Client: The target is NatA, an N-terminal acetyltransferase from Opisthokonta, and the binder is a 93-residue minibinder.

Target sequence, possibly a single domain: MNIRCAKPEDLINMQHCNLLCLPENYQMKYYFYHGLSWPQLSYVAEDESGKIVGYVLAKMEEDSEDDPHGHITSLAVKRSHRRLGLAQKLMNQSSRAMVECFNAKYVSLHVRKSNRAALHLYANTLGFVIHETEPKYYADGEDAYAMRRDLASFAKSDTNKSS

Starting binder: SLSPEQLARIIAILREFAAKFSSLLRQVLAVRLKMRKGVTEEVRREAEEVKRKIRELMKEVEKQMEVYKNISPDFFQLLKFMKELLEDLIKRL

This is the structural model for those sequences.
């Protein structure tokens, strides 16, 4: 299992993968935008044959007056490869790149209120906290939790571990 | 289906266009930051120069869309997305 930066050509292959069929209201255009705009922030997980089995798509928030911060647009792992820590590895690689490349202070995301598995992953495994509820955020009218994770530990941890 | 040579050409085009897009986005964001601090004549000239570069890349994308529209529907769709993203970039200036 290998985790690497996403490449533009990965999008050609991803449409033959169930990863792009997730119920999230994101279009292929947004995946392409993230890979083009912040090539350092998106990562893929590959099996031993080089097939993509998971990914994270991320960006830096633009035109914000707040501290520098990233946003996770999409995180997905094939059902057959879940519970292997891939989602955590992908998120940590993307978050580390946000700190190293863009001096990010935190990362945010949105998640459906009904998505119990994702809420558990973000809150209990990845250290995200619910910042607010955004009503009717999704096209079908479902609310989102807006969640944030402080990234100060990545900056301190990198400094302490460099020796 | 695509030959190995056709696939390699598509990947090379994607890499070239991706690098240009990333550079243009950085220029758009830099100009927008300056605009927040005040729209001077110099900042307006910078915005127009970035728009010119965006339009230039858009013409390159459109050219490749015509080449590939009957060769690779998947690549054509990616090029169409890139054109739409470039249109969005101009609107931000």
């Amino acid at each position: 299992m290998n985790i690497r930066c996403a490449k533009p050509e990965d999008l050609i292959n991803m449409q033959h993968c169930n990863l792009l069929c997730l119920p999230e209201n994101y279009q292929m255009k947004y995946y392409f935008y993230h890979g083009l705009s912040w090539p350092q922030l998106s990562y893929v997980a590959e099996d031993e044959s080089g097939k993509i089995v998971g990914y994270v798509l991320a960006k830096m928030e633009e035109d914000s007056e707040d501290d520098p911060h990233g946003h996770i647009t999409s995180l997905a792992v094939k059902r057959s490869h879940r519970r292997l820590g891939l989602a955590q590895k992908l998120m940590n690689q993307s978050s580390r790149a946000m700190v190293e490349c863009f001096n990010a202070k935190y990362v945010s995301l949105h998640v459906r209120k009904s998505n119990r598995a994702a809420l558990h992953l973000y809150a209990n495994t990845l250290g995200f906290v619910i910042h607010e509820t955004e009503p009717k955020y999704y096209a079908d009218g479902e609310d989102a939790y807006a969640m944030r994770r402080d990234l100060a530990s990545f900056a301190k941890s990198d400094t302490n571990k460099s020796s | 289906s695509l030959s190995p040579e056709q696939l390699a050409r598509i990947i090379a085009i994607l890499r070239e266009f991706a690098a240009k897009f990333s550079s243009l986005l950085r220029q758009v964001l830099a100009v927008r930051l300056k605009m927040r601090k005040g729209v001077t004549e110099e900042v307006r000239r910078e915005a127009e120069e970035v728009k010119r570069k965006i339009r230039e890349l858009m013409k390159e994308v459109e050219k490749q869309m015509e080449v590939y529209k009957n060769i690779s529907p998947d690549f054509f769709q990616l090029l169409k997305f890139m054109k739409e993203l470039l249109e969005d970039l101009i609107k931000r200036l």

What is the site like?

Consultant: The target offers a largely nonpolar helical surface, including P8, I12, M28, F32, Y33 and L36, with charges at E9, K29 and the loop residues E62 and D63. The binder meets it with helices 1 and 3. All structures and outcomes here are computed rather than measured.

Client: Each round changes the running best, initially the starting binder. What does A18->V do?

Consultant: Binder A18, in helix 1, rests against target P8. Valine is predicted to be damaging, so alanine stays. The variant has no reliable modelled placement, but a branched side chain may be too wide here.

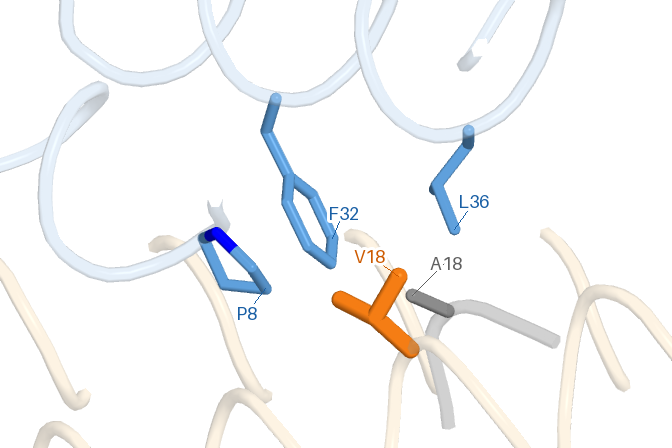
Binder A18->V near target P8, F32 and L36, with the old side chain gray, the new one orange and target residues blue. Throughout, dashed lines are the polar contacts of just the one model drawn; the discussion ignores those that don't recur across predictions.

Client: What about D74->L, in helix 3?

Consultant: Binder D74 only grazes target Q15. Predicted affinity increases greatly, and this becomes the running best. Leucine lies against target I12 and M28, while binder L14 gains contact with target E9, and binder L78 with target L11. Replacing a charge with a hydrocarbon probably lets the binder cover more of this nonpolar patch.

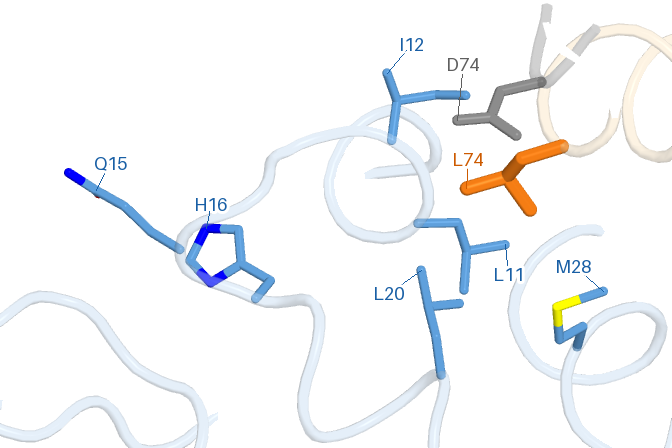
Binder D74->L with target L11, I12, Q15, H16, L20 and M28.

Client: And R15->M?

Consultant: Binder R15, in helix 1, lies along target E9 and forms a salt bridge with it. The mutation is expected to hurt and is dropped. Methionine hardly reaches E9 and has no charge to pair with it, which likely explains the loss.

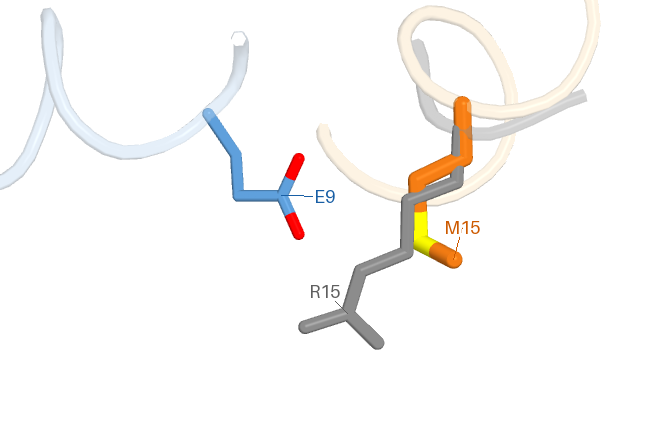
Binder R15->M beside target E9.

Client: How does L74->F compare?

Consultant: Binder L74 sits against target I12 and M28. The predicted effect is negative, so leucine remains. Phenylalanine keeps those neighbors and adds target Q15, so the contacts alone don't explain the result. A rigid ring may simply fit the patch less comfortably.

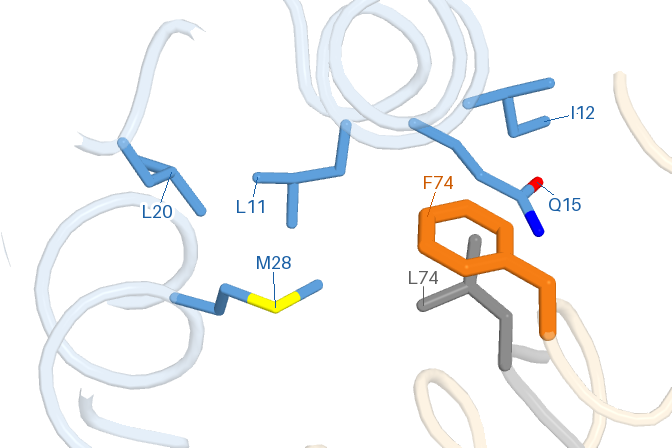
Binder L74->F with target L11, I12, Q15, L20 and M28.

Client: What happens with L85->F?

Consultant: In the running best, binder L85 of helix 3 leans on target Y33. Phenylalanine is predicted to stabilize the complex and is carried forward with L74. The ring spans target K29, Y33 and L36, and binder L78 picks up target M28. Its broader face probably covers surface that leucine leaves open, perhaps including the hydrocarbon stem of the lysine.

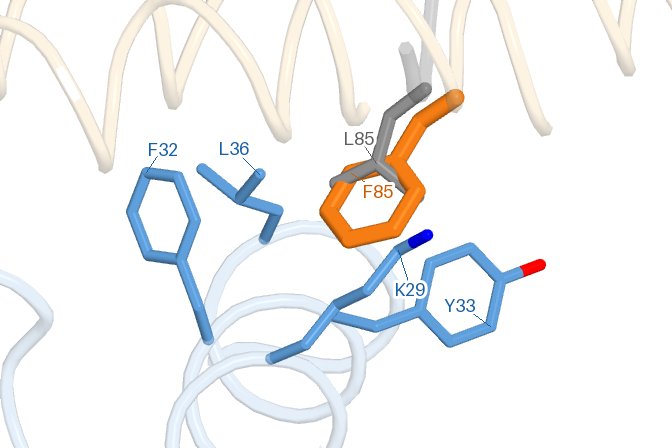
Binder L85->F among target K29, F32, Y33 and L36.

Client: And A18->F?

Consultant: Binder A18 now just brushes target P8 and L36. Predicted affinity decreases sharply, and alanine is retained. The ring reaches target P8, F32, G35 and L36, but the binder shifts, and its L14, F21 and L29 lose contact with target E9, Y33 and E62, respectively. Together with the valine result, this suggests that helix 1 needs a small residue here to sit properly.

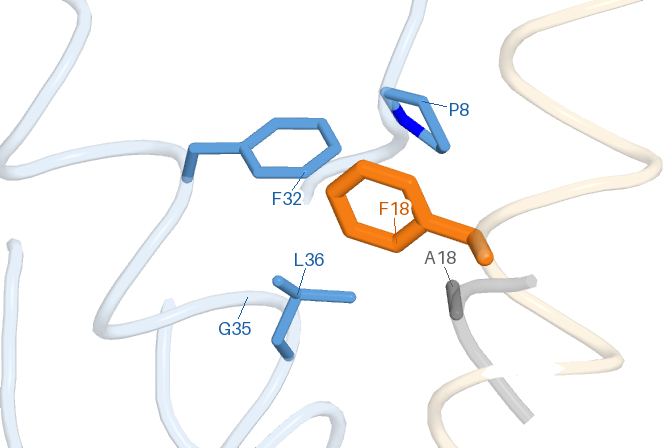
Binder A18->F with target P8, F32, G35 and L36.

Client: What does M82->N do?

Consultant: Binder M82, in helix 3, nestles against target F32 and L36. Asparagine is predicted to be highly damaging and is rejected. No dependable bound arrangement emerges, so its contacts are unknown. A polar amide would plausibly give up water here without finding hydrogen-bond partners in return.

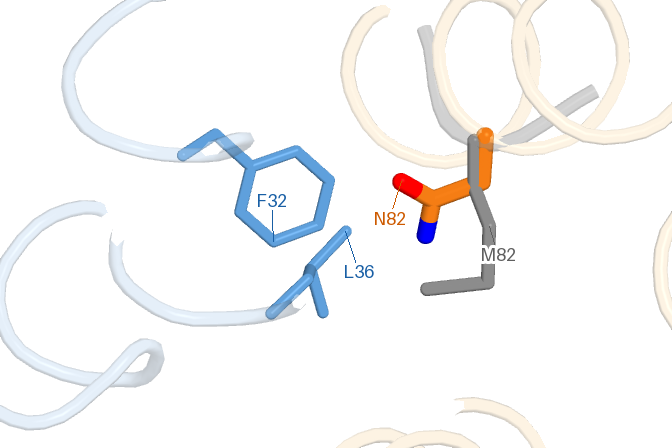
Binder M82->N, laid onto the earlier design's pose, near target F32 and L36.

Client: What about R32->N?

Consultant: Binder R32, in helix 1, makes a salt bridge with target D63. The mutation is predicted to be tolerated, with no clear gain, so the running best stands. Asparagine has no lasting contact with the target. The bridge may add little, as is common for charge pairs that compete with water.

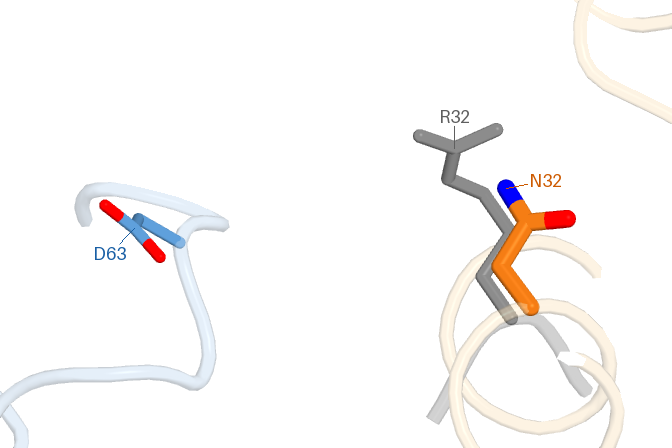
Binder R32->N beside target D63.

Client: And R26->M?

Consultant: Binder R26, also in helix 1, donates a hydrogen bond to the backbone of target S37. Predicted affinity is about unchanged, and arginine stays. Methionine skims target S37, W38 and F102. Binder L25 gains target W38, while binder L14 and L78 lose target E9 and I12, respectively. These gains and losses may roughly cancel.

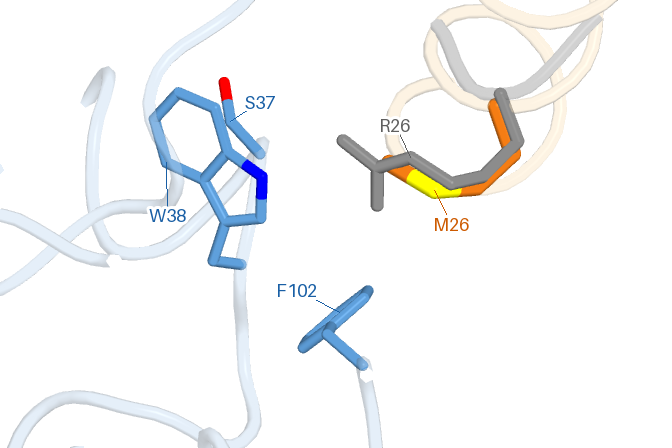
Binder R26->M near target S37, W38 and F102.

Client: How does L78->I fare?

Consultant: Binder L78, in helix 3, fits among target L11, I12, M28 and F32. Isoleucine is predicted to destabilize the complex severely and is not kept. It retains only target L11 and F32, and binder L14 loses target E9. The two side chains are isomers, so shape is the likely cause: branching nearer the backbone seems to leave part of the patch uncovered.

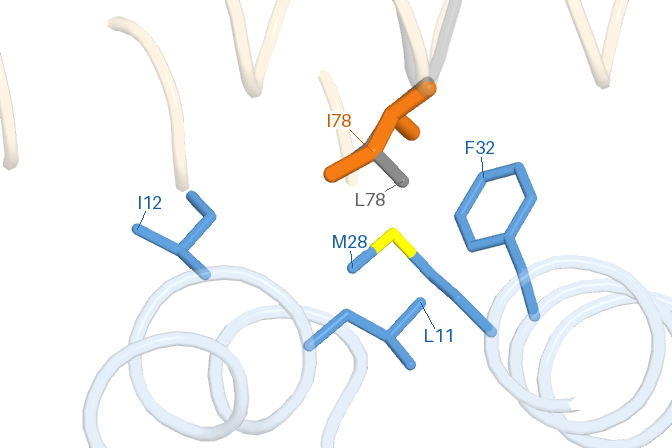
Binder L78->I among target L11, I12, M28 and F32.

Client: What happens with R32->Y?

Consultant: Binder R32 still pairs with target D63. The predicted effect is strongly negative, so arginine remains. The variant cannot be placed on the target with confidence. Since asparagine also gives up the salt bridge, that loss is an unlikely explanation by itself. The bulky ring may be hard to accommodate beside the target's acidic loop.

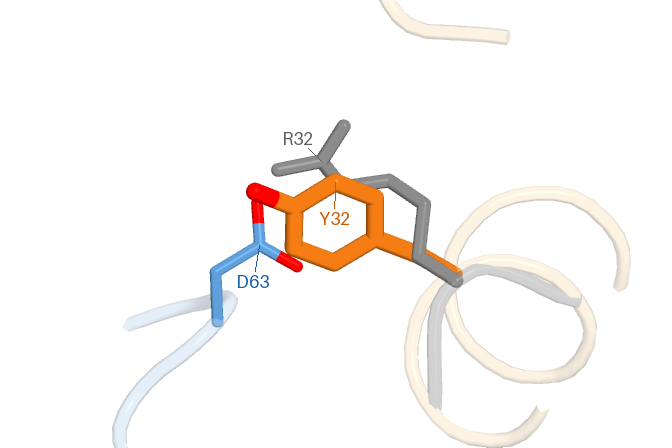
Binder R32->Y, laid onto the earlier design's pose, near target D63.

Client: And L14->F?

Consultant: Binder L14, in helix 1, touches target P8, E9 and F32. Predicted affinity decreases, and leucine stays. The ring holds on to P8 and F32 but not E9, and binder L78 parts from target L11. The extra bulk probably disturbs the neighboring fit.

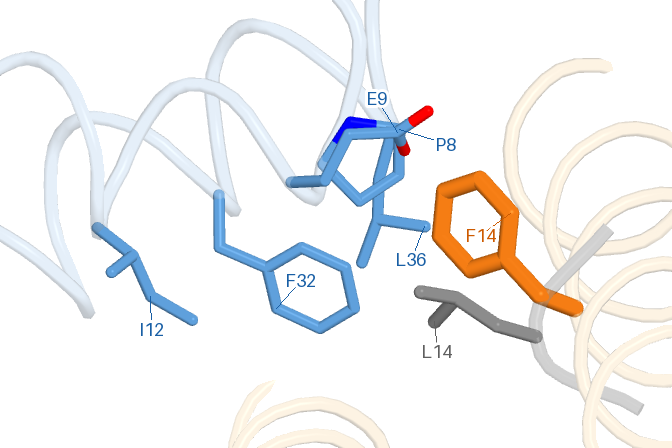
Binder L14->F with target P8, E9, I12, F32 and L36.

Client: What does R36->G do?

Consultant: Binder R36, in helix 1, rests on target D63 and hydrogen-bonds to its backbone. The predicted effect is neutral, leaving the running best as it is. Glycine makes no persistent contact, and the bridge from binder R32 to target D63 also disappears. This again suggests that holding D63 with these arginines matters little.

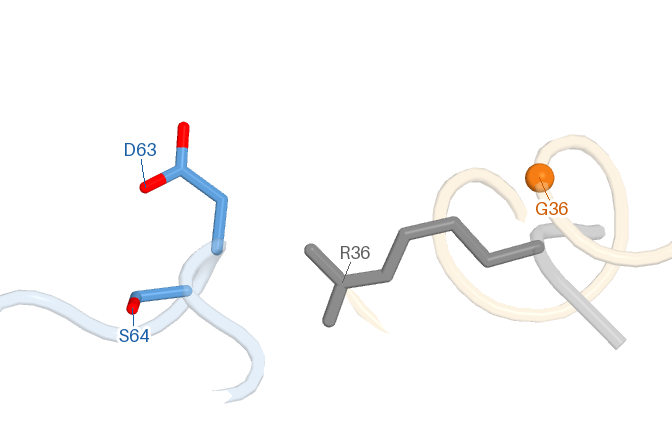
Binder R36->G near target D63 and S64.

Client: How about M82->L?

Consultant: Binder M82 contacts target F32 and L36. Leucine is predicted to be tolerated, though without an advantage, so methionine is retained. It meets the same residues only lightly. Set beside asparagine, this suggests that nonpolar character matters more here than a snug fit.

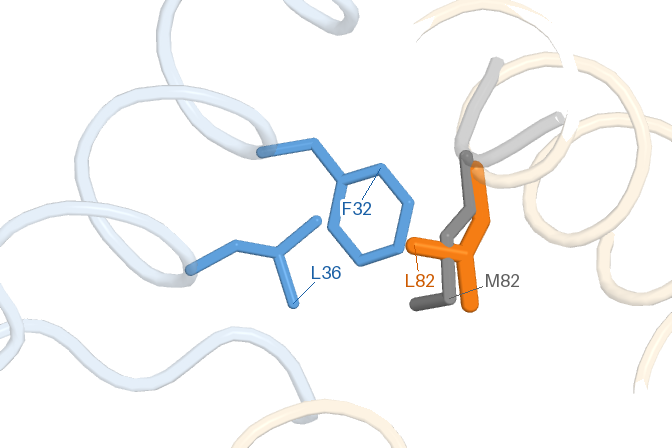
Binder M82->L beside target F32 and L36.

Client: And L25->H?

Consultant: Binder L25, in helix 1, lies against target S37. Histidine is predicted to be advantageous and joins the running best. It touches target S37 and W38 and forms hydrogen bonds with the S37 backbone and target E62, although binder F21 loses target Y33. A ring that offers both a flat face and polar nitrogens probably suits this more polar part of the site.

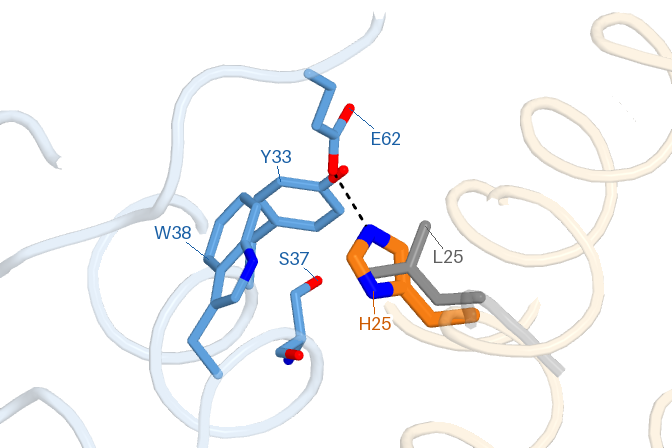
Binder L25->H with target Y33, S37, W38 and E62.

Client: What happens with I10->S?

Consultant: Binder I10, in helix 1, makes only glancing contact with target I12. The mutation is expected neither to help nor to hurt, and is not adopted. Serine has no consistent target partner, so the position seems peripheral to the interface.

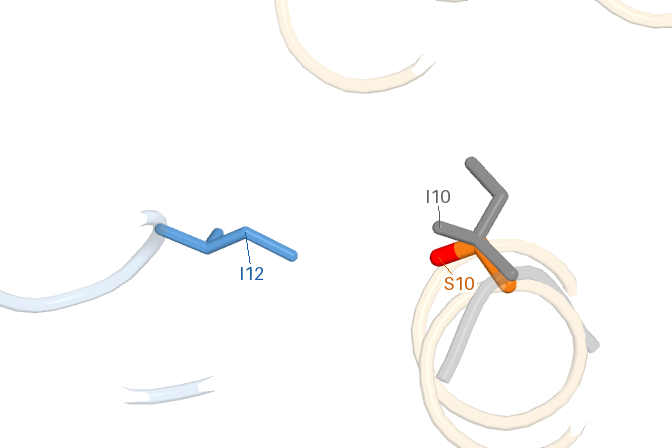
Binder I10->S near target I12.

Client: What about R15->P?

Consultant: Binder R15 still lies against target E9 in a salt bridge. Proline is predicted to destabilize the complex, so arginine stays. It scarcely meets E9, although binder R26 gains a hydrogen bond to the backbone of target C101 and contact with target F102. As with methionine, the missing charge pair is the likely cost, and proline may also strain the helix.

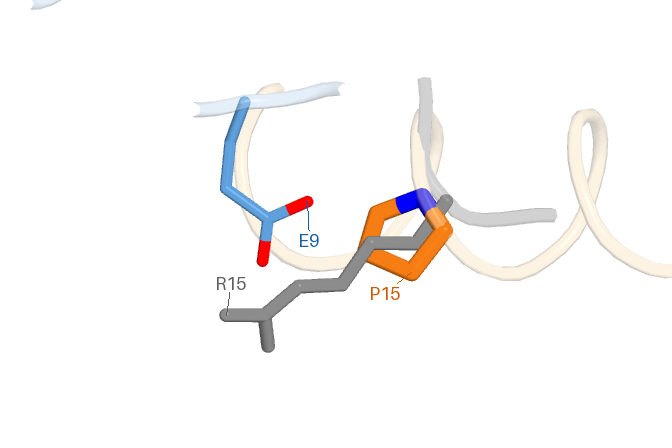
Binder R15->P beside target E9.

Client: And F85->V?

Consultant: Binder F85 now covers target K29, F32, Y33 and L36. Valine is expected to hurt badly, and phenylalanine is kept. Of those neighbors, valine reaches only Y33. Binder F81 also loses target F32, and binder R15 comes near the similarly charged target K7. Together with the leucine comparison, this suggests the position needs a large side chain to span the surface.

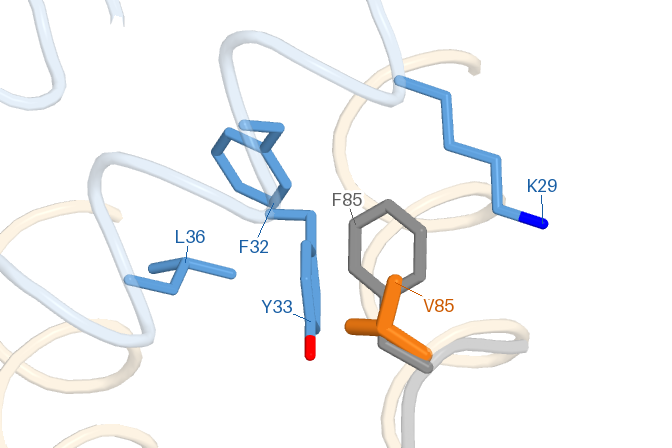
Binder F85->V among target K29, F32, Y33 and L36.

Client: Which design ranks highest overall?

Consultant: The one carrying L25->H/D74->L/L85->F. Its predicted affinity is far above that of the starting binder, and its interface is modelled with confidence.

Its sequence: SLSPEQLARIIAILREFAAKFSSLHRQVLAVRLKMRKGVTEEVRREAEEVKRKIRELMKEVEKQMEVYKNISPLFFQLLKFMKEFLEDLIKRL

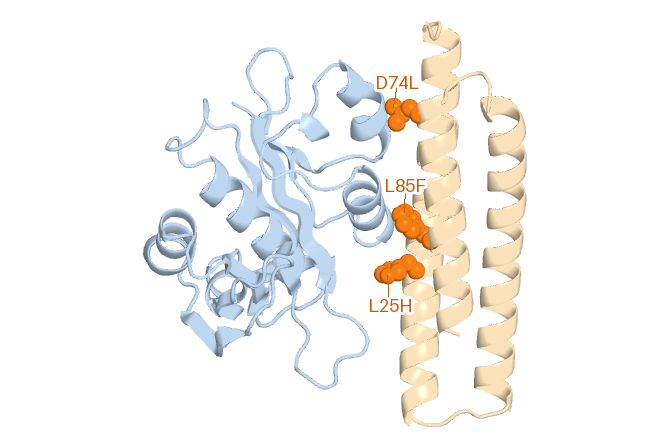
The whole final complex, with the target pale blue, the binder pale orange and the side chains that differ from the start as orange spheres.

Client: So what does this target want from a binder?

Consultant: The predictions favor a well-fitted nonpolar face on binder helix 3, covering target L11, I12, M28, F32, Y33 and L36. On the binder, that means leucine at 74 rather than aspartate or phenylalanine, leucine at 78 rather than isoleucine, methionine or leucine at 82, and phenylalanine at 85. Binder F81 adds to this face, E84 pairs with target K29, and R92 with target E62 and D63, but no round tests those positions.

On binder helix 1, the predictions favor leucine at 14, a small alanine at 18, arginine at 15 to pair with target E9, and histidine at 25 to hydrogen-bond with target S37 and E62. Binder positions 10, 26 and 36 appear more forgiving, and 32 accepts asparagine.

They argue against added bulk at binder positions 14 and 18, losing the charge at 15, tyrosine at 32, a polar amide at 82 and a small side chain at 85. Touching more of the target is not enough: a larger residue is expected to help only where its shape and chemistry suit the surface beneath it.